The site on this Streptomyces UbiC transcription regulator-associated domain-containing protein posed a mixed chemical problem. An exposed strand edge offered backbone groups needing hydrogen-bond partners, while the neighbouring sheet face set aromatic and aliphatic side chains among charged ones. A binder had to cover the greasy surface without stranding polar groups away from water.

Target sequence: MAAALGGPPGTRVVLWRSVLSRAGSPWAIREMYVPLGLVDLQAQHLLATDLVDASEVLDKAGLPETAYAHSTSARPTRGDEAELLKSPVALALSVRRVSYSGEQARSCEYVIIRADRVALAGSSGNVPNYGEPDAK

Starting 64-residue minibinder: GILTLRKRFDFEDGSVENSIVYVFFDDSEDIDDVIELAKDVAAEVLWRPPGVKSVKITITIKRS

Computed backbone of the complex, before any changes:
């Protein structure tokens, strides 16, 4: 995590964690990491709430997004994640997004998703019938 | 059932890309809640790349 933000080992970060739900049912956990020192205490508080867009807070702090990188992987669900998701689901999708302002990594976000509820796919070009579920 | 949300990006350079979310649901679930879940997932993980000229979203629902 600290390496994803471009810092040496031991680089301090601020972590915010929330549970994403729909119709009373958790579907994911969102974790956001911001390097300590990029934001003042007021911005840190705003980032910790679900009421504000983290990108808007970082933009107003003088760190507009100029690039991002992302990856998706599957892994076993951790015990603390299963508790938060209120589900015995054994497998999770971990979606990581690192946001940059120039050369500065400004945030690293994970969305840890119940793999039994969601799958992700993509295509490039005009692929006929892409996105239809595979019947076999 | 399966709900498919497809985001089609048409780029300024003429290229086309799609990003897709599949949501698996029990046919007893309220379909409006499943649609909203798909939109929630898309908002969290289907980021808009630079150079996008237009976006088209298609939702297809297939009951079991």
């Amino acid at each position: 995590m600290a390496a994803a933000l471009g810092g040496p080992p031991g680089t301090r970060v601020v972590l915010w964690r929330s549970v994403l739900s729909r119709a009373g049912s958790p579907w994911a956990i969102r974790e956001m990491y911001v390097p300590l020192g990029l934001v003042d205490l007021q911005a840190q508080h705003l980032l910790a709430t679900d009421l504000v867009d983290a990108s808007e807070v970082l933009d107003k702090a003088g760190l507009p997004e100029t690039a991002y990188a992302h990856s998706t992987s599957a892994r076993p669900t951790r015990g603390d994640e299963a508790e938060l998701l209120k589900s015995p689901v054994a497998l999770a999708l971990s979606v990581r997004r690192v946001s940059y302002s120039g050369e500065q990594a400004r945030s690293c976000e994970y969305v840890i998703i119940r793999a039994d509820r969601v799958a992700l796919a993509g295509s490039s070009g005009n692929v006929p019938n892409y996105g239809e579920p595979d019947a076999k | 059932g399966i709900l498919t949300l497809r985001k089609r990006f048409d780029f300024e350079d003429g290229s086309v890309e799609n990003s897709i979310v599949y949501v698996f649901f029990d046919d007893s679930e309220d379909i409006d809640d499943v649609i909203e879940l798909a939109k929630d997932v898309a908002a969290e993980v289907l980021w808009r790349p630079p150079g996008v000229k237009s976006v088209k979203i298609t939702i297809t629902i297939k009951r079991s």

The binder's second strand paired with target residues 117 to 125, and its helix and the following loop lay across the sheet. Each trial made swaps in the template, the best design so far. All structures and outcomes here were computed predictions, not laboratory measurements. Residues belong to the binder unless marked as the target's.

## Trial 1: E17Q+F24P

In the pairing strand, E17 rested against target S124, while F24 hydrogen-bonded to the backbone of target R117 and covered target R117, V118 and A119. Predicted binding was weaker with these swaps. Q17 kept its contact, but P24 only grazed the target. Proline lacks both a backbone NH and an aromatic ring, which probably cost pairing and packing together.

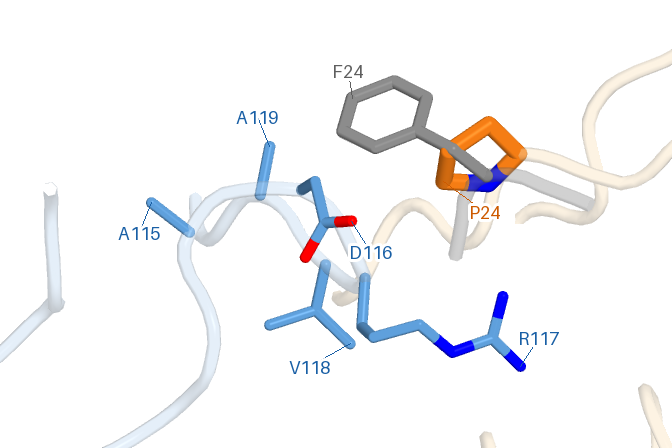
F24P near target A115 to A119, with the old side chain gray, the new one orange and target residues blue. Dashes in these pictures mark polar contacts in a single prediction; the text goes by what most predictions agree on, which may be fewer bonds.

## Trial 2: N18S+D33I

N18 paired with the backbone of target S123 and made an additional hydrogen bond to that residue; D33, in the helix, touched target A23. The result was superior by the score and became the template. S18 kept only the backbone pairing, and I33 still met target A23. Isoleucine may suit that small nonpolar neighbour, but neither swap could be credited alone.

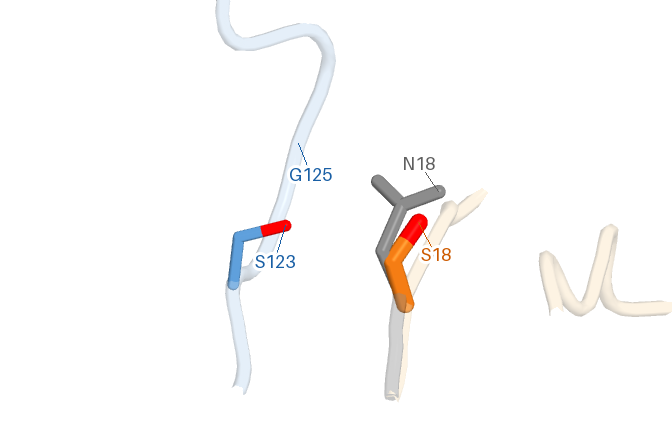
N18S beside target S123 and G125.

## Trial 3: I33Q+L37M

Along the helix, I33 touched target A23, and L37 lay against target R22 and W27. Predicted binding was essentially unchanged, so the template stayed. Both new residues kept those contacts and M37 also reached target R117, while contacts with target Y130 and P133 disappeared elsewhere. These helix positions seemed to allow some variety.

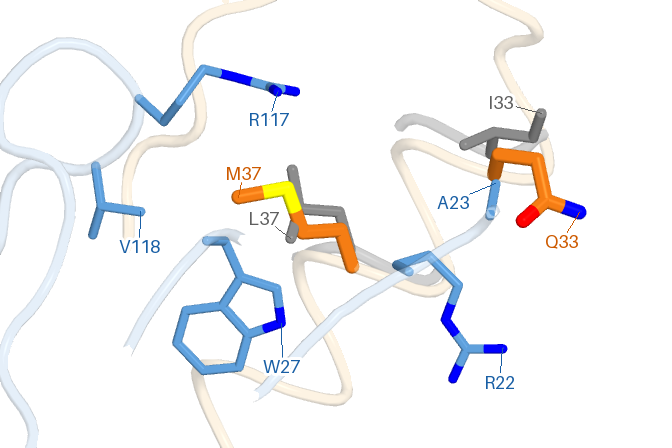
I33Q+L37M among target R22, A23, W27, R117 and V118.

## Trial 4: S18N+F24P

S18 and F24 paired with the backbone at target S123 and R117, respectively. The swaps were predicted to impair binding greatly, and the binder could not be placed reliably. Proline's disruption of the strand was again the likely cause, though that does not explain why the loss exceeded the one in trial 1.

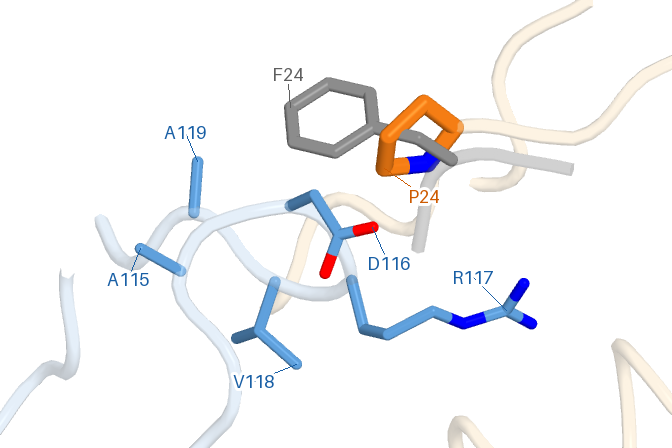
F24P alongside target A115 to A119.

## Trial 5: F24Q+D40W

F24 covered target R117 to A119, while helix residue D40 formed a salt bridge with target R22 and touched target W27. This variant was far inferior by the score. No dependable binding arrangement emerged. Losing the phenyl ring or replacing a paired charge with a bulky indole could each have been responsible.

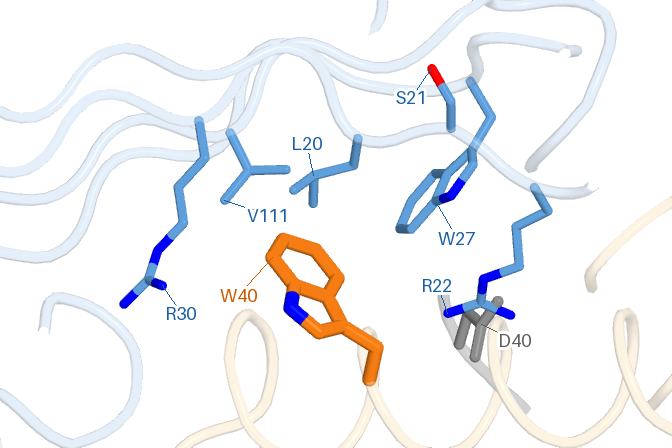
D40W near target L20, R22, W27 and R30.

## Trial 6: V21A+W47F

Strand residue V21 only brushed target V118 to L120, whereas loop residue W47 sat against target Y68, H70, V95 and R97. Predicted binding grew stronger, and both swaps entered the template. F47 retained all four partners, and A21 remained marginal. The smaller ring, lacking tryptophan's polar NH, may have fitted better, although alanine could also have contributed.

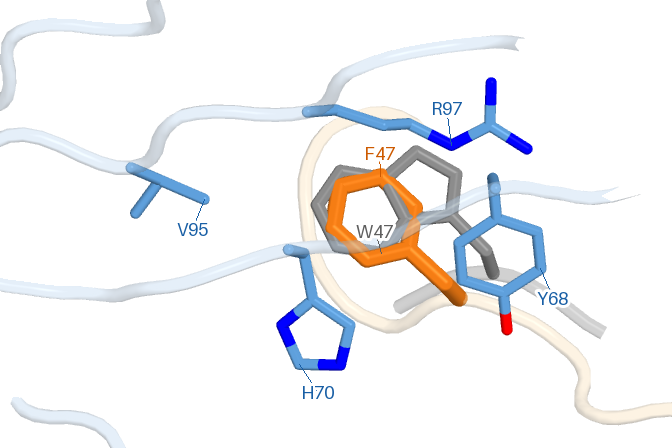
W47F among target Y68, H70, V95 and R97.

## Trial 7: I2V+S28D

Neither I2, in the first strand, nor S28, in a loop, touched the target consistently in this template. Predicted binding became much weaker. The replacements made no lasting contacts either, so the interface did not explain the result.

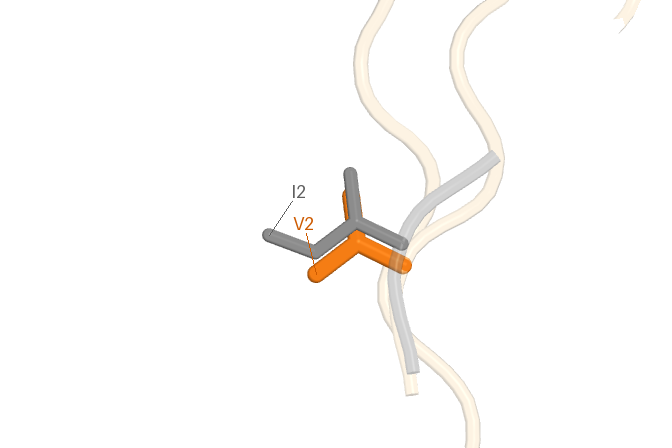
I2V, with no target residue close enough to draw.

## Trial 8: I33D+P50F

I33 met target A23, while P50, in the loop after the helix, had no regular partner. Together the swaps were predicted to improve binding, and they were carried forward. The restored D33 still touched target A23, and F50 now lay along target E65, T66, A67 and Y68. This added packing was the likeliest benefit, though it was not tested separately.

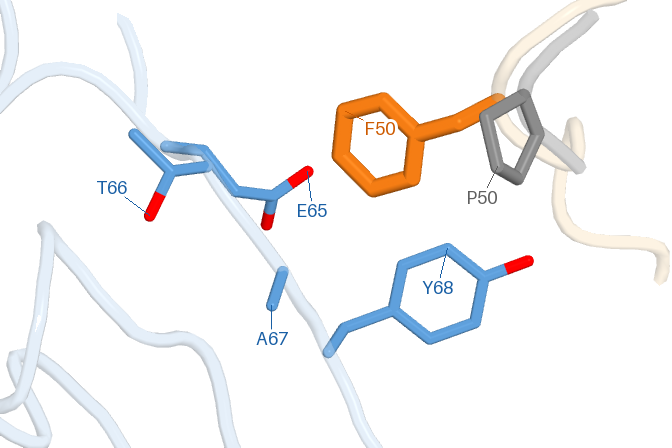
P50F beside target E65, T66, A67 and Y68.

## Trial 9: R6E+I20L

In the first strand, R6 leaned on target Y130 and hydrogen-bonded to its backbone; I20 paired with target A121. By the score, the variant was far inferior. L20 preserved the pairing, but E6 lost hold of the target, and F47 lost target V95 and R97. Glutamate cannot replace arginine as a side-chain hydrogen-bond donor, which may have outweighed new contacts with target Y130 and G131 from other residues.

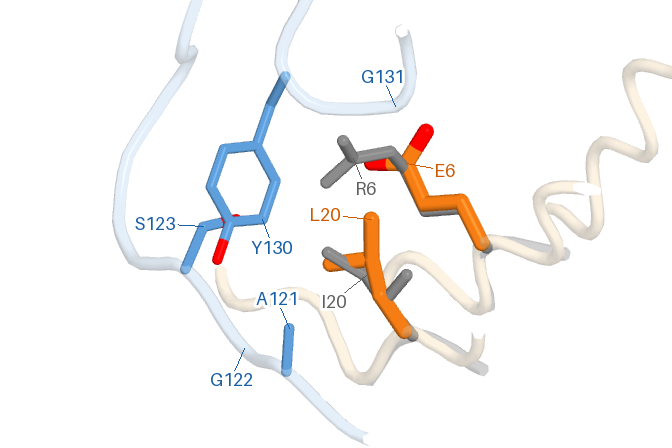
R6E+I20L near target A121 to S123, Y130 and G131.

## Trial 10: V16I+V23D

V16 paired with target G125, and V23, further along the strand, barely reached target R117. Predicted binding was far weaker, and the modelled complex was too uncertain to interpret. Aspartate favors strands much less than valine does, so it may have unsettled the pairing edge; an effect of I16 could not be excluded.

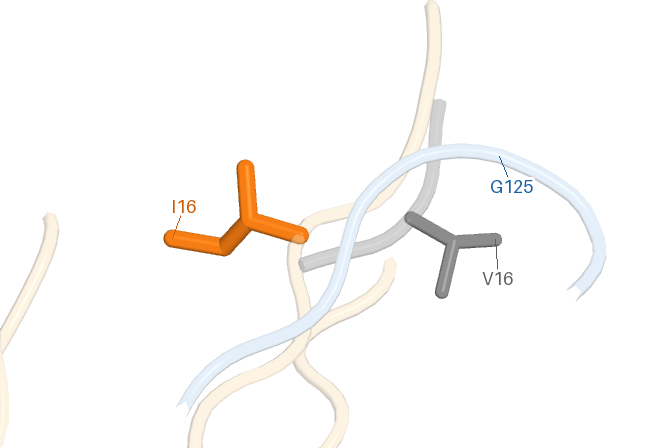
V16I next to target G125.

## Trial 11: T4V+E17N

T4, in the first strand, had no stable target contact, and E17 touched target S124. The pair was predicted to impair binding severely. Yet V4 reached target G131 and P133, and N17 added a hydrogen bond to target S124. Meanwhile F47 parted from target V95 and R97, suggesting that local gains did not repay losses across the interface.

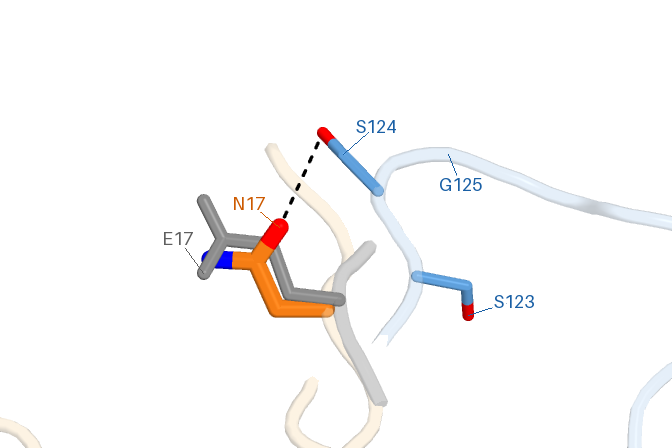
E17N beside target S123, S124 and G125.

## Trial 12: D40E+F50E

D40 held a salt bridge to target R22, and F50 covered target E65 to Y68. Much weaker predicted binding followed. E40 kept the bridge, but E50 made no steady contact, F47 lost some packing, and R48 approached the like charge of target R97. A carboxylate was probably a poor substitute for a ring beside acidic target E65.

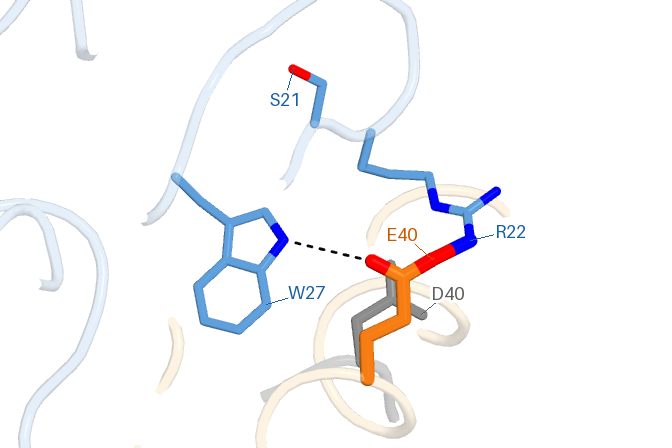
D40E near target S21, R22 and W27.

## Trial 13: R8K+T60V

R8, in the first strand, hydrogen-bonded to target N126; T60, in the third, had no consistent partner. The design proved inferior by the score. K8 kept the bond and V60 reached target E132 and P133. However, F47 lost target V95 and R97, and F50 lost target Y68, so looser aromatic packing may explain the decline.

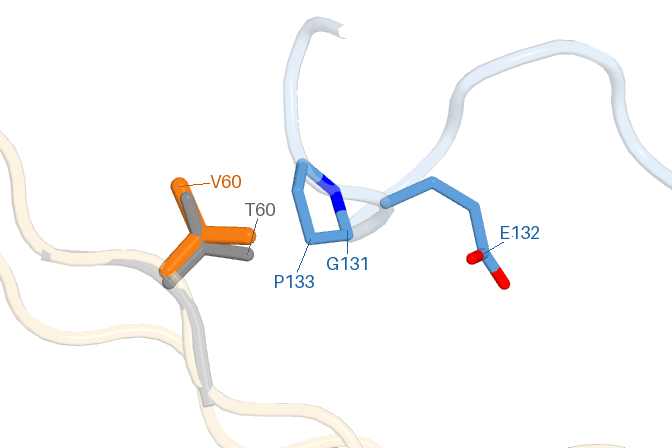
T60V near target G131, E132 and P133.

## Trial 14: R6V+F50T

R6 engaged target Y130, while F50 lay along target E65 to Y68. These swaps made predicted binding far weaker. V6 touched target G131 without replacing the hydrogen bond, and T50 merely skimmed target E65. R48 also lost its backbone hydrogen bond to target Y68. Both shorter side chains probably lacked the reach of the originals.

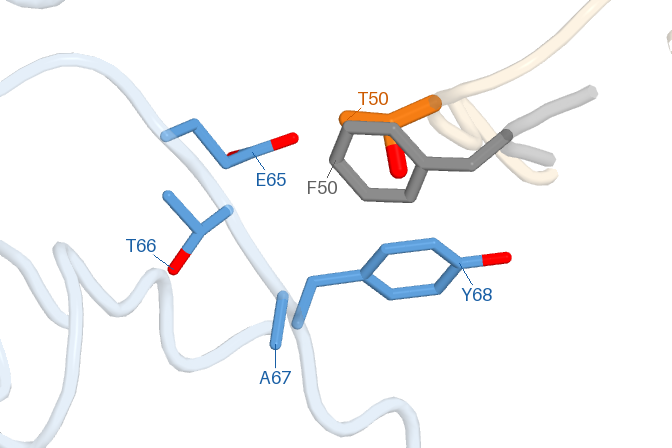
F50T alongside target E65 to Y68.

## Trial 15: E17A+D40E

E17 rested on target S124, and D40 met target R22 and W27. The outcome was greatly inferior by the score. A17 made little contact, while E40 kept the salt bridge and hydrogen-bonded to target W27. As in trial 12, D33 lost target A23 and F47 lost packing, hinting that glutamate's extra methylene displaced the helix.

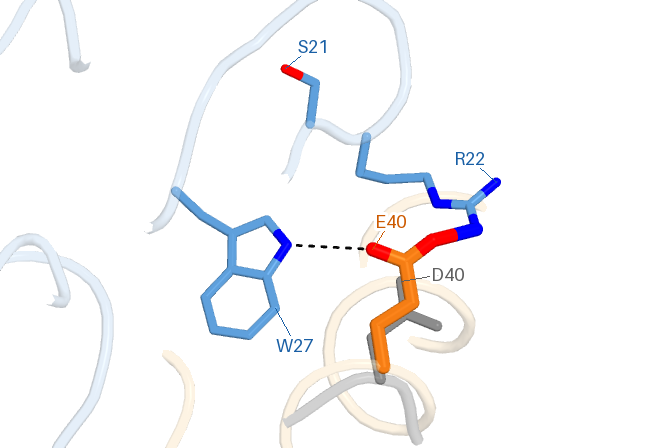
D40E beside target S21, R22 and W27.

## Trial 16: I2V+F47Y

I2 had no lasting target contact, whereas F47 nestled against target Y68, H70, V95 and R97. The combination was predicted to impair binding sharply. Y47 kept only target Y68 and H70, and V45 shifted from target V95 and V111 toward target W27 and I113. The hydroxyl may have fitted poorly, but I2V had also accompanied a large loss in trial 7.

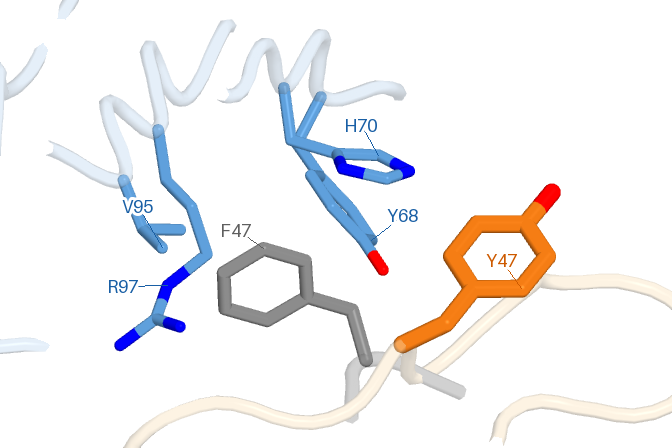
F47Y among target Y68, H70, V95 and R97.

## Trial 17: L37M+F47Y

L37 lay against target R22 and W27, and F47 occupied the patch around target V95. Predicted binding was much weaker. M37 added target R117, but Y47 retained only target Y68. Because L37M had been tolerated in trial 3, suspicion fell on tyrosine's hydroxyl, which is costly to bury without a partner.

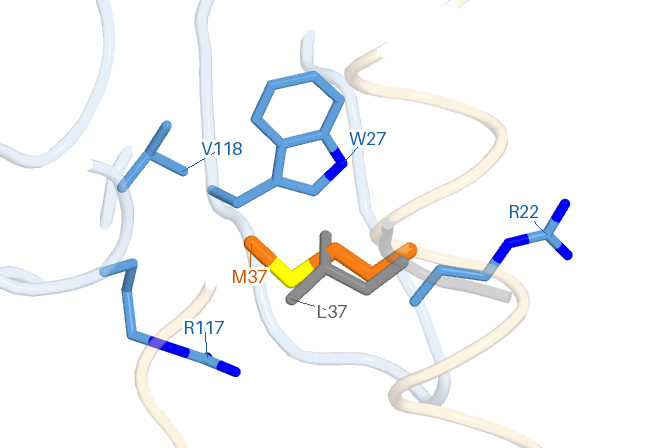
L37M near target R22, W27, R117 and V118.

## Trial 18: R6E+E36M

R6 hydrogen-bonded to the backbone of target Y130, and helix residue E36 touched target R22. The score placed this variant far below the template. M36 kept its contact, but E6 scarcely reached target Y130, and F47 lost target H70, V95 and R97. The resemblance to trial 9 pointed toward R6E without isolating it.

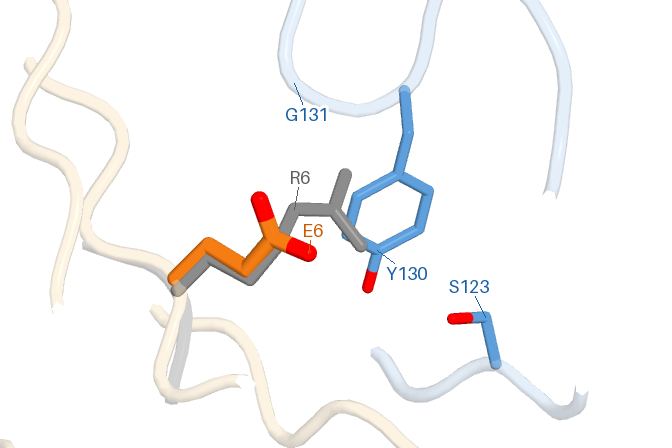
R6E near target S123, Y130 and G131.

## Trial 19: I2T+E44A

I2 lacked a regular partner. Helix residue E44 touched target L20 and W27 and formed a salt bridge with target R30, close to target E109. Predicted binding stayed about level, and the template was retained. T2 remained uninvolved, and A44 only brushed target W27 and V111. Relief of repulsion from target E109 may have offset the lost bridge and packing.

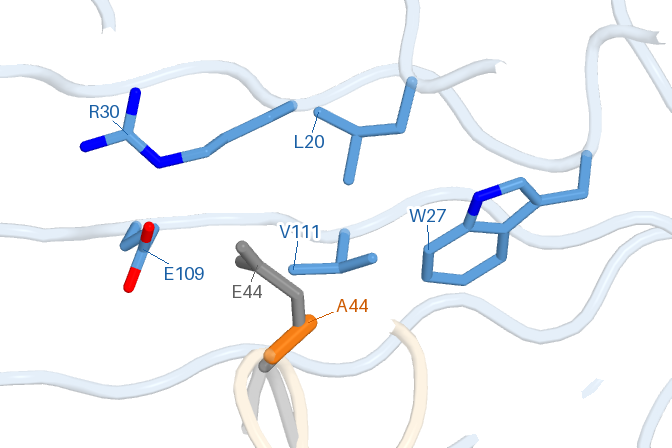
E44A among target L20, W27, R30, E109 and V111.

## The resulting design

The best design was the template from trial 8, carrying N18S+V21A+W47F+P50F. Its predicted binding was far stronger than that of the start, and its interface was modelled with confidence.

Final sequence: GILTLRKRFDFEDGSVESSIAYVFFDDSEDIDDVIELAKDVAAEVLFRPFGVKSVKITITIKRS

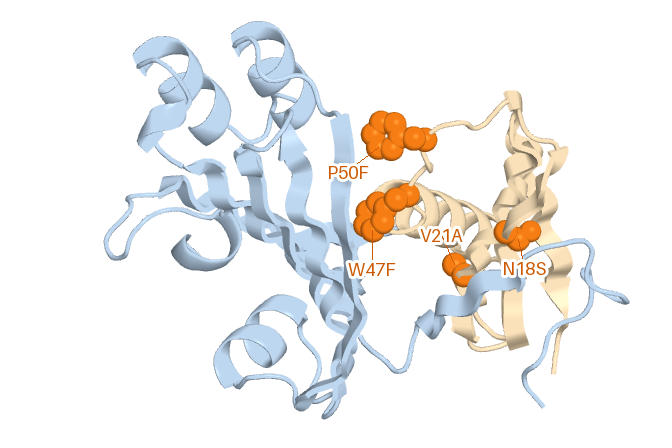
The whole final complex, with the target pale blue, the binder pale orange and side chains that differ from the start as orange spheres.

The predictions favored an unbroken strand in which V16, S18, I20, Y22 and F24 paired with the target's edge, with phenylalanine at 24 also covering target R117 to A119. On the helix, they favored keeping nonpolar L37, V41 and V45 over the sheet, although the last two were never varied, and a short acid at 40 facing target R22. In the loop, they favored phenylalanine both at 47, against target Y68, H70, V95 and R97, and at 50, along target E65 to Y68. Arginine was preferred at 6, where it reached the backbone of target Y130. Positions 33 and 44 appeared more forgiving.

Since swaps came in pairs, these preferences remain inferences. The predictions argued against proline or glutamine at 24, aspartate at 23, glutamate or tryptophan at 40, tyrosine at 47, polar replacements at 50 and removal of R6. They also disfavored gaining scattered contacts while F47 came away from target V95 and R97, a pattern shared by many variants with weaker predicted binding.